Target, the divalent-cation tolerance protein CutA from Methanosarcinales: MIGVVYITAGSMENASEIARELVARRLAACINMFPIFSIYRWNEQVEEQNEIALLVKTDSSRLDEIIEAVRFLHTYDLPAIEFWEVKGEQEYLDWVHVNSS

Starting design, an 84-residue minibinder: GLREALEAFVEAAVRNAEEKGEDLDDIVREGRELIEQMARVEPSDHEARRKLAKRFYRAVAGKLANPEEFRALVFEVLDAIKAQ

The site on CutA comprised two helical stretches, one bearing E17, E21 and R25 and the other E68, A69, R71, F72 and L73, together with the loop from H74 to D77. Helices 3 and 4 of the binder covered the hydrophobic target residues F72 and L73 and formed salt bridges around them. All structures and outcomes described here were computed, and none was tested experimentally. Each mutant was made from, and compared with, the best design so far, termed the reference, which was initially the starting design.

## Y57→Q

Binder Y57, in helix 3, lay against target E17, F72 and L73 and hydrogen-bonded to E17. Glutamine was predicted to impair binding, and the mutant could not be placed reliably on the target. Glutamine can donate a hydrogen bond but probably could not replace the ring's packing surface.

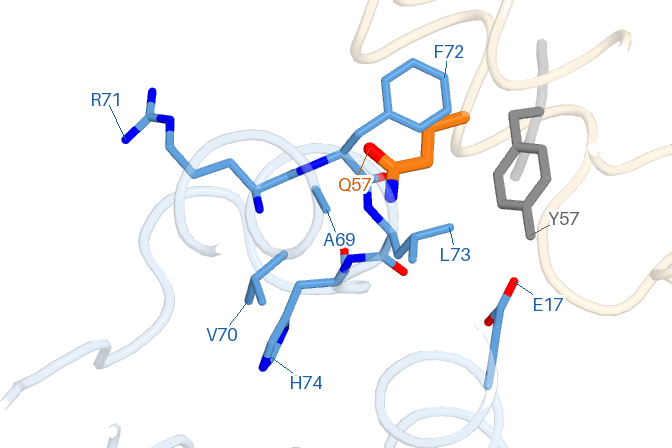
Y57→Q overlaid on the reference pose near target E17, F72 and L73, with the old side chain gray, the new one orange and target residues blue. These views use one predicted model apiece and draw its polar contacts as dashes; the text goes by what most predictions agree on, which may be fewer bonds.

## A53→V + F75→Y

Binder A53 (helix 3) touched target F72, while binder F75 (helix 4) rested on target E21, R25 and A69. Predicted affinity fell. The binding geometry was uncertain; burying the added hydroxyl may have been costly, although F75→Y was not examined alone.

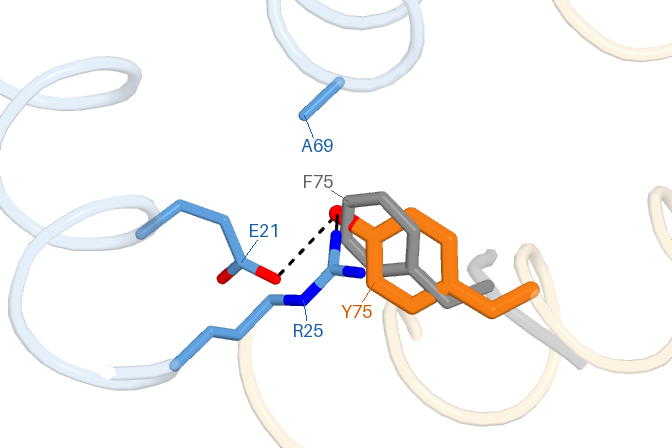
F75→Y beside target E21, R25 and A69.

## A53→V + L78→W

The same valine, next to target F72, was paired with tryptophan at binder L78, a helix 4 residue contacting target E68 and F72. This mutant was predicted to bind more weakly. No dependable complex emerged, possibly because the indole was too large for the leucine's space.

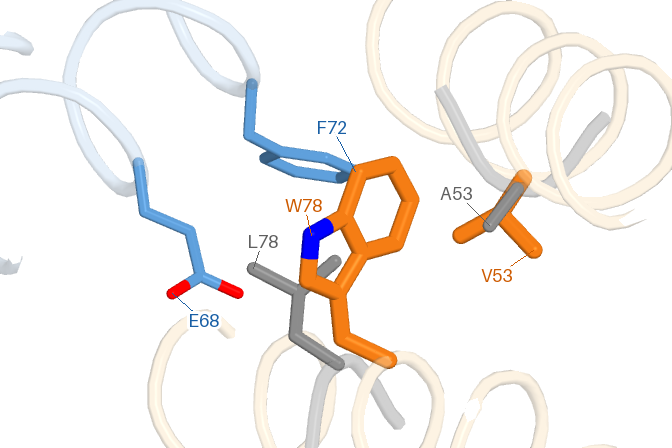
A53→V + L78→W with target E68 and F72.

## F75→Y + L78→V

Both substitutions lay in binder helix 4, where F75 met target E21, R25 and A69, and L78 met target E68 and F72. The result was a predicted loss, with the new contacts unresolved. The shorter reach of valine, the polar hydroxyl or both could have been responsible.

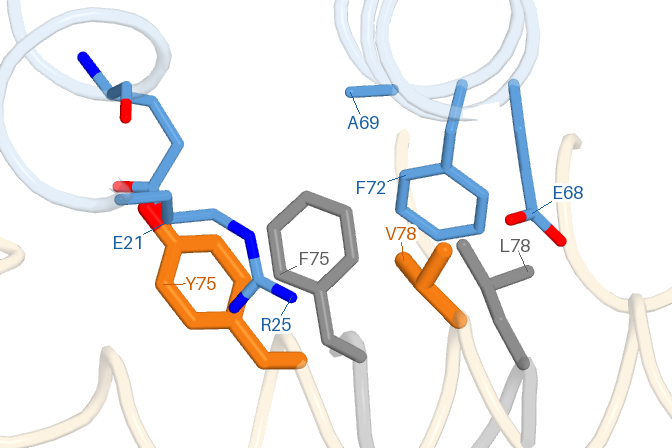
F75→Y + L78→V overlaid on the reference pose, with target E21, R25, E68, A69 and F72.

## L78→I + K82→Y

Binder L78 covered target E68 and F72, and K82, a turn further along helix 4, formed a salt bridge with that glutamate. Together the substitutions were predicted to impair binding, and the binder's position became doubtful. Tyrosine could not supply the charge, and β-branched isoleucine may have fitted the helix less well.

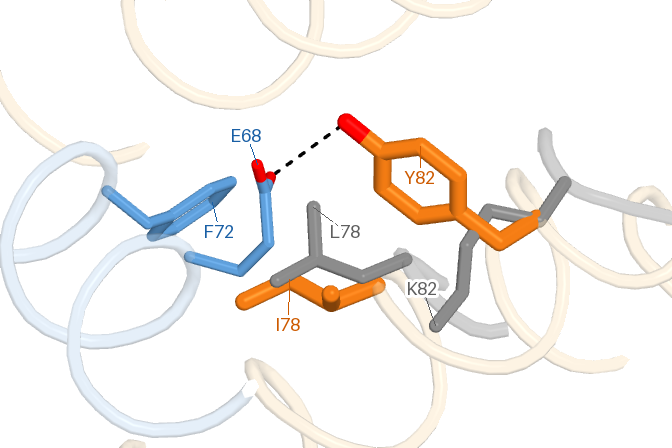
L78→I + K82→Y near target E68 and F72.

## K54→A + F75→I

Binder K54, in helix 3, lay across target F72 and hydrogen-bonded to the backbone of target R71, H74 and Y76; binder F75 contacted target E21, R25 and A69. Predicted affinity dropped, and no trustworthy arrangement was obtained. Alanine lacks the ammonium group that suits clustered backbone carbonyls, though removing the aromatic ring may also have mattered.

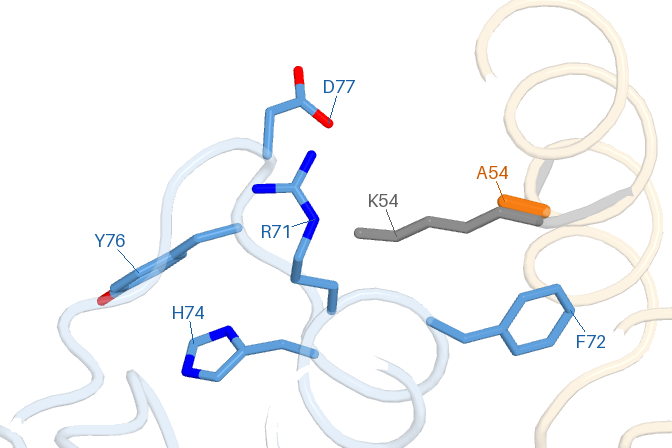
K54→A overlaid on the reference pose, with target R71, F72, H74 and Y76.

## E47→Y + R58→D

In binder helix 3, E47 formed a salt bridge with target R71, and R58 formed one with target E17 while hydrogen-bonding to the backbone of target L73. Weaker binding was predicted, without a well-defined complex. Neither ion pair could persist, and aspartate may have been repelled by target E17.

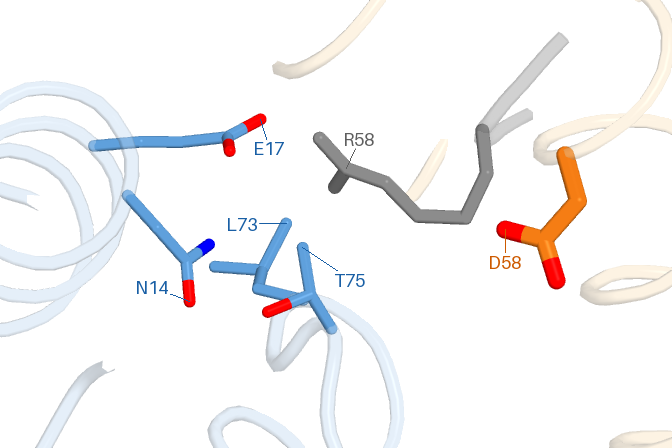
R58→D with target N14, E17, L73 and T75.

## K54→W

Tryptophan replaced the binder lysine that engaged the backbone of target R71, H74 and Y76. This substitution brought a predicted loss. The contacts could not be established, but a bulky indole with a single donor seemed unlikely to reproduce the lysine's hydrogen bonds.

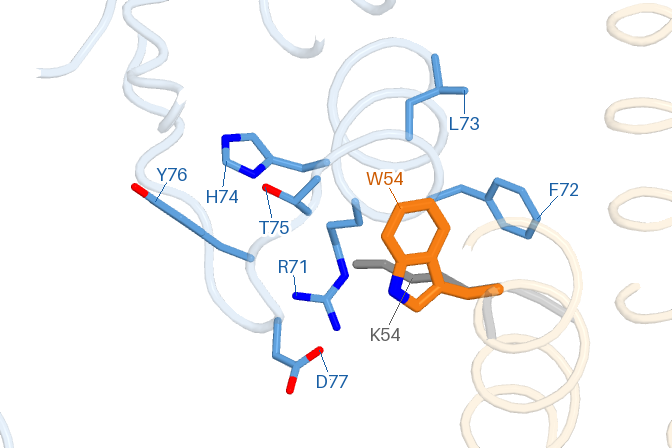
K54→W overlaid on the reference pose, with target residues R71 to D77.

## A53→V

Binder A53, which touched target F72, was here changed to valine alone. Predicted affinity was essentially unchanged, and the reference was retained. Valine still met target F72, while binder R71 lost its packing against target E17 and L73. This tolerance suggested that F75→Y and L78→W had driven the predicted losses when paired with it.

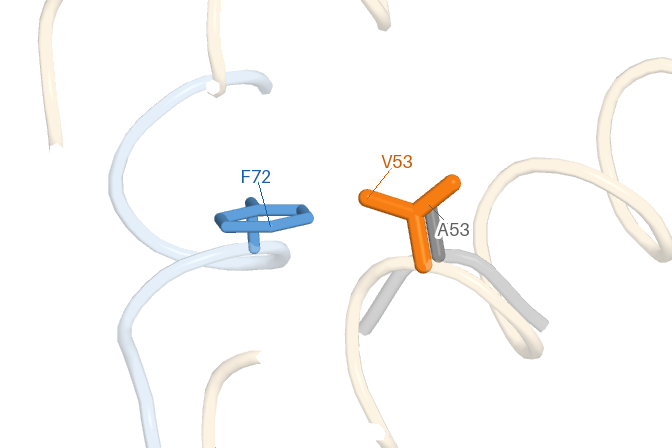
A53→V beside target F72.

## A53→Y

The same binder alanine, facing target F72, became tyrosine. The mutant was predicted to bind more weakly and had no clear placement. The position apparently had room for valine but not for an aromatic ring.

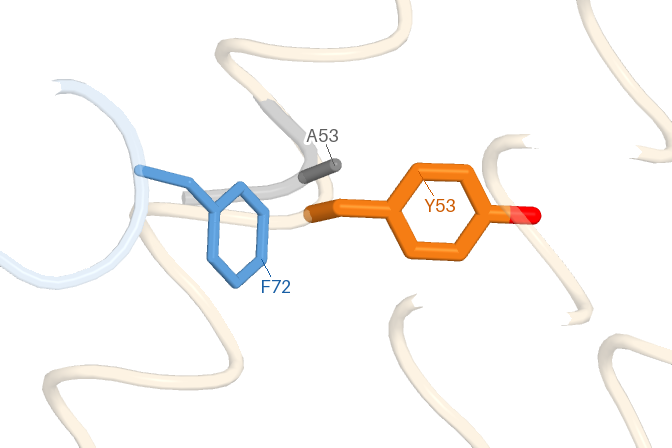
A53→Y beside target F72.

## R71→M + F75→K

Binder R71, in helix 4, lay against target E17, E21 and L73 and formed a salt bridge with E21; binder F75 rested on target E21, R25 and A69. Predicted affinity fell, leaving the geometry unsettled. Methionine removed a complementary charge and lysine may have been repelled by target R25, but these effects could not be separated.

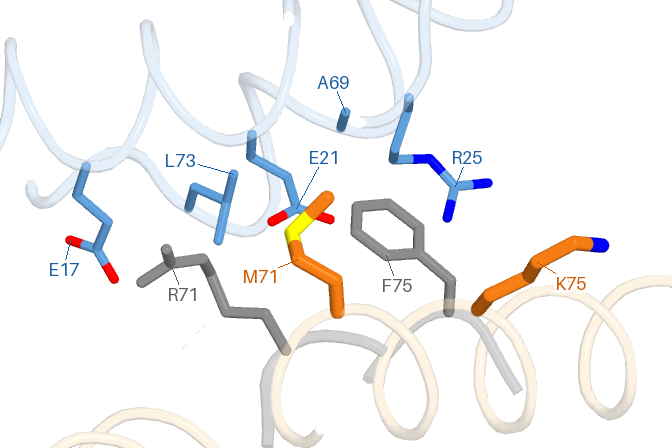
R71→M + F75→K overlaid on the reference pose, with target E17, E21, R25, A69 and L73.

## R50→F

Binder R50, in helix 3, only grazed target F72. Phenylalanine produced a large predicted gain, and this mutant became the reference. The ring packed against target R71 and F72, probably extending the hydrophobic contact where arginine had offered little.

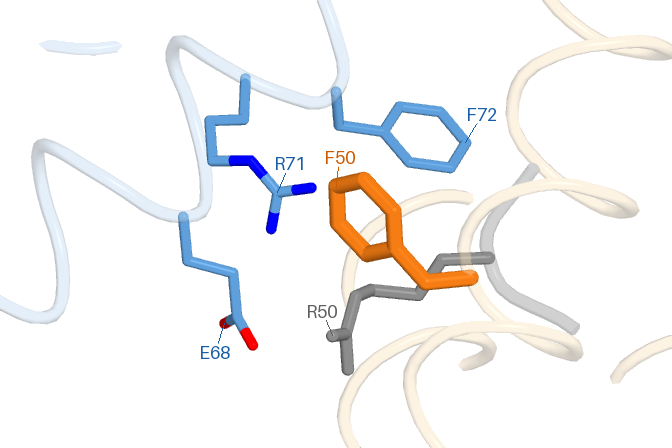
R50→F with target E68, R71 and F72.

## Y57→F

This substitution removed the hydroxyl of binder Y57, which hydrogen-bonded to target E17. Predicted affinity fell sharply. Phenylalanine still contacted target F72 and L73 but no longer reached E17. Taken with Y57→Q, this implied that the position needed both the ring and its hydroxyl.

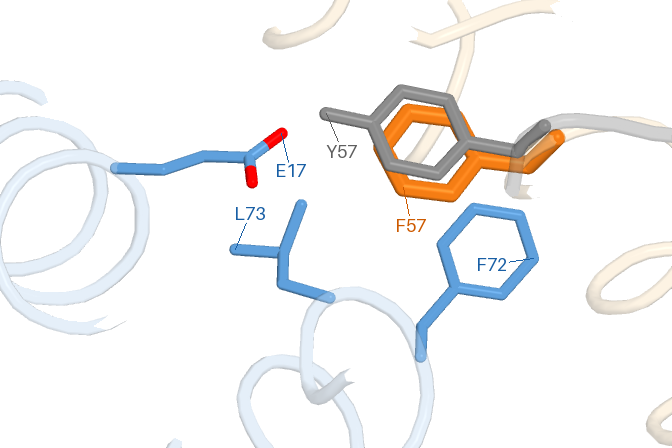
Y57→F with target E17, F72 and L73.

## E47→D

Binder E47, the salt-bridge partner of target R71, was shortened by one methylene. The change was predicted to impair binding. Aspartate kept the salt bridge, so the contacts did not explain the result.

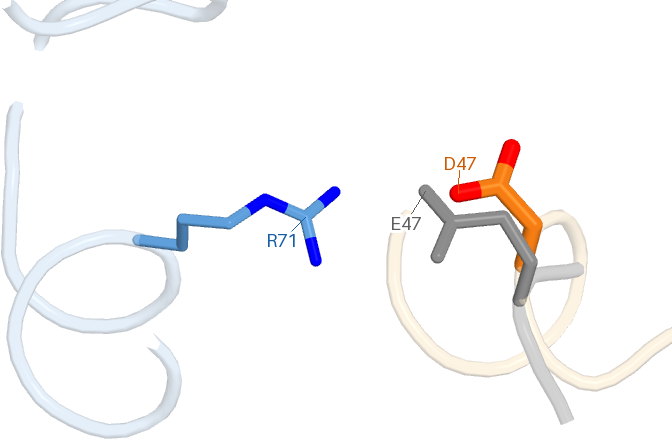
E47→D beside target R71.

## A61→K + V74→G

Binder A61, in a loop, had no consistent contact with the target, whereas binder V74, in helix 4, touched target F72. The double mutant was predicted to bind more tightly and was carried forward as the reference.

The new lysine lay against target E17 and formed a salt bridge with it, while the glycine scarcely reached target F72. Binder F75 gained contacts with target F72 and L73, binder A53 lost its contact with F72, and binder D79 came near the like-charged target E68. The added ion pair and the repacking were both plausible causes, and neither substitution was isolated.

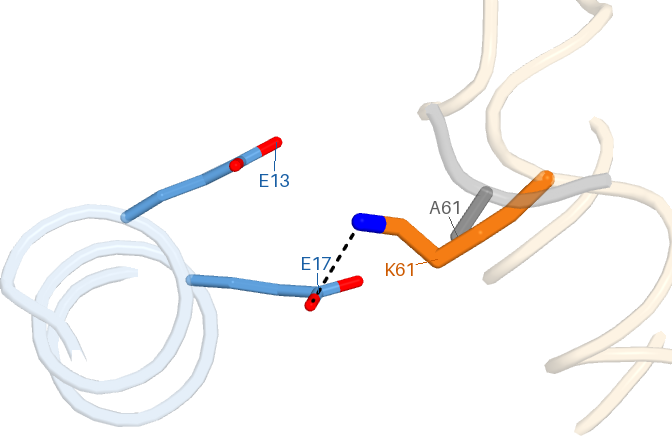
A61→K with target E13 and E17.

## R58→Y

In this reference, binder R58 paired with target E17, hydrogen-bonded to the backbone of target L73 and touched target T75. Tyrosine caused a large predicted loss. It kept the backbone bond and packed against target L73 and T75, but the salt bridge disappeared, as did the packing of binder K54 against target R71. The large ring may have disturbed that neighbouring lysine without compensating for the lost charge.

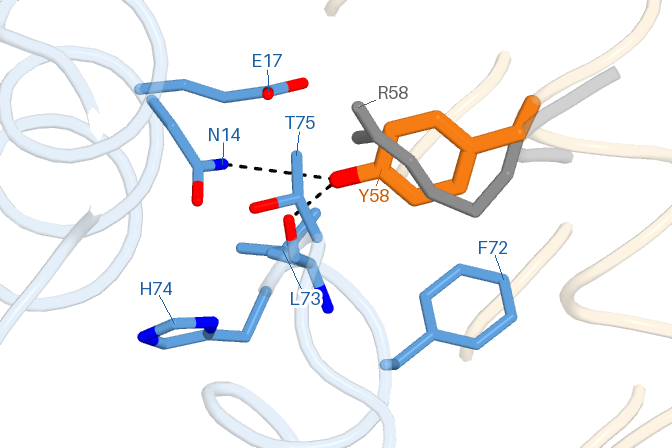
R58→Y with target E17, L73 and T75.

## F50→Q + R71→W

Binder F50 covered target R71 and F72, while the binder's own R71 bridged target E17 and E21 and touched L73. Binding was predicted to be far weaker, and the complex could not be modelled with confidence. Losing an aromatic contact in one helix and a complementary charge in the other could each have contributed.

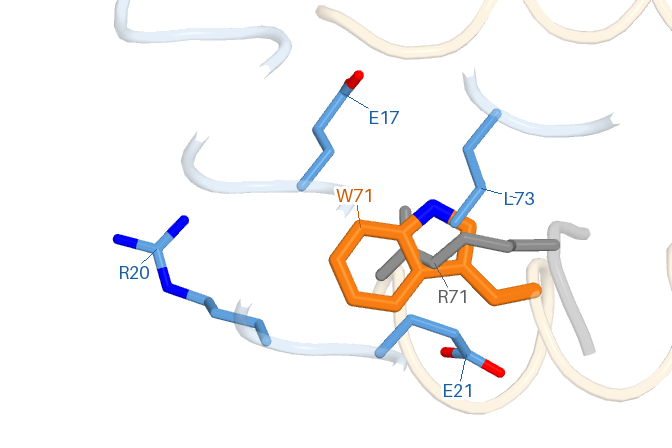
R71→W with target E17, R20, E21 and L73.

## E47→D + K54→F

Binder E47 paired with target R71, and binder K54 bonded to the backbone of target R71, H74 and Y76 while lying against R71 and F72. Predicted affinity dropped steeply, with no reliable binding mode. E47→D alone had cost less in an earlier reference, suggesting a further penalty from phenylalanine, whose side chain cannot make the lysine's hydrogen bonds.

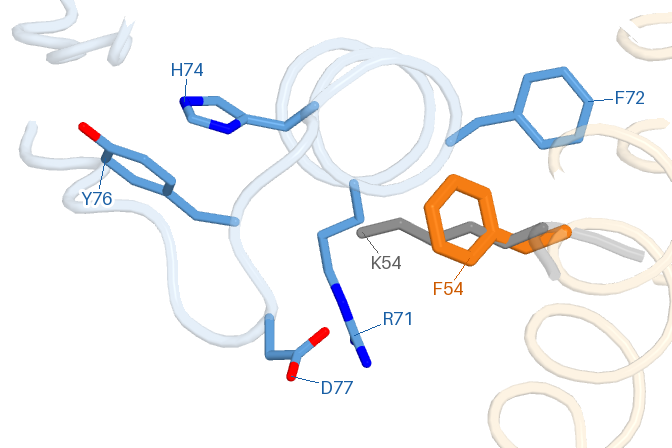
K54→F with target R71, F72, H74 and Y76.

## R58→H

Histidine replaced binder R58, which contacted target E17, T75 and the L73 backbone. The substitution was predicted to improve binding and was kept. Histidine gave up the salt bridge but hydrogen-bonded to the backbone of target F72, L73 and H74 and packed against L73 and T75. Since tyrosine had also lacked the bridge, a compact fit to the backbone probably mattered more than charge, at least with binder K61 and R71 already engaging target E17.

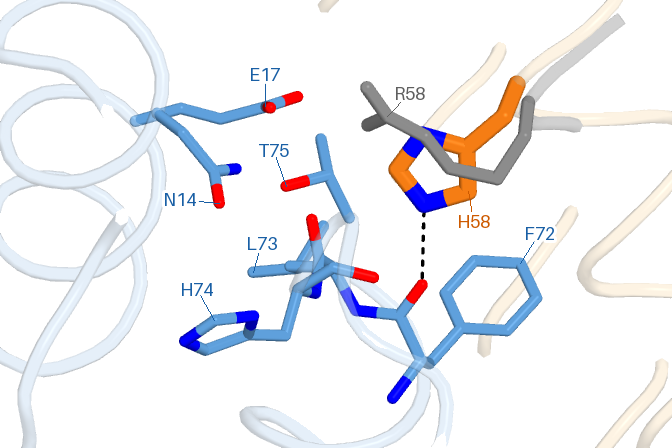
R58→H with target E17, F72, L73, H74 and T75.

## The design and its interface

The best design overall carried R50→F + R58→H + A61→K + V74→G and was predicted to bind far more tightly than the start, through a confidently modelled interface.

Final sequence: GLREALEAFVEAAVRNAEEKGEDLDDIVREGRELIEQMARVEPSDHEARFKLAKRFYHAVKGKLANPEEFRALGFEVLDAIKAQ

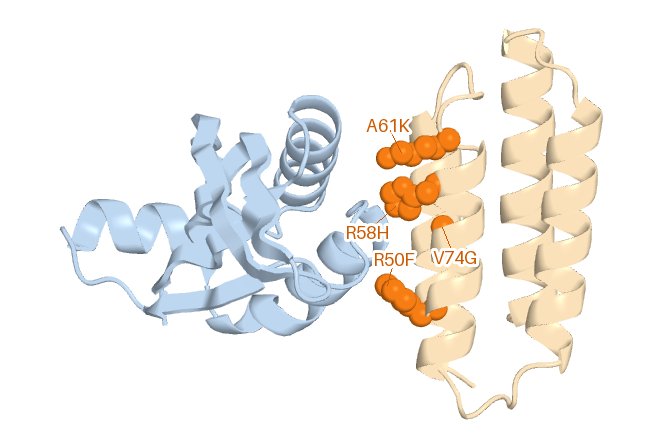
The final complex, with the target pale blue, the binder pale orange and side chains that differ from the start as orange spheres.

The predictions favored a binder that surrounded target F72 and L73 with hydrophobic side chains: phenylalanine at binder positions 50 and 75, leucine at 78, and a tyrosine at 57 whose hydroxyl reached target E17. The target backbone from R71 to Y76 was best served by hydrogen-bond donors, lysine at binder position 54 and histidine at 58. Complementary charges lined the rim, with binder K61 and R71 facing target E17, binder R71 also facing target E21, binder E47 facing target R71, and binder K82 facing target E68. Support for binder positions 61, 71, 75, 78 and 82 came only from combined substitutions.

On the binder, the predictions disfavored tyrosine at 53 or 58, aromatic replacements for K54, a shorter acid at 47, and removal of either the ring or the hydroxyl of Y57.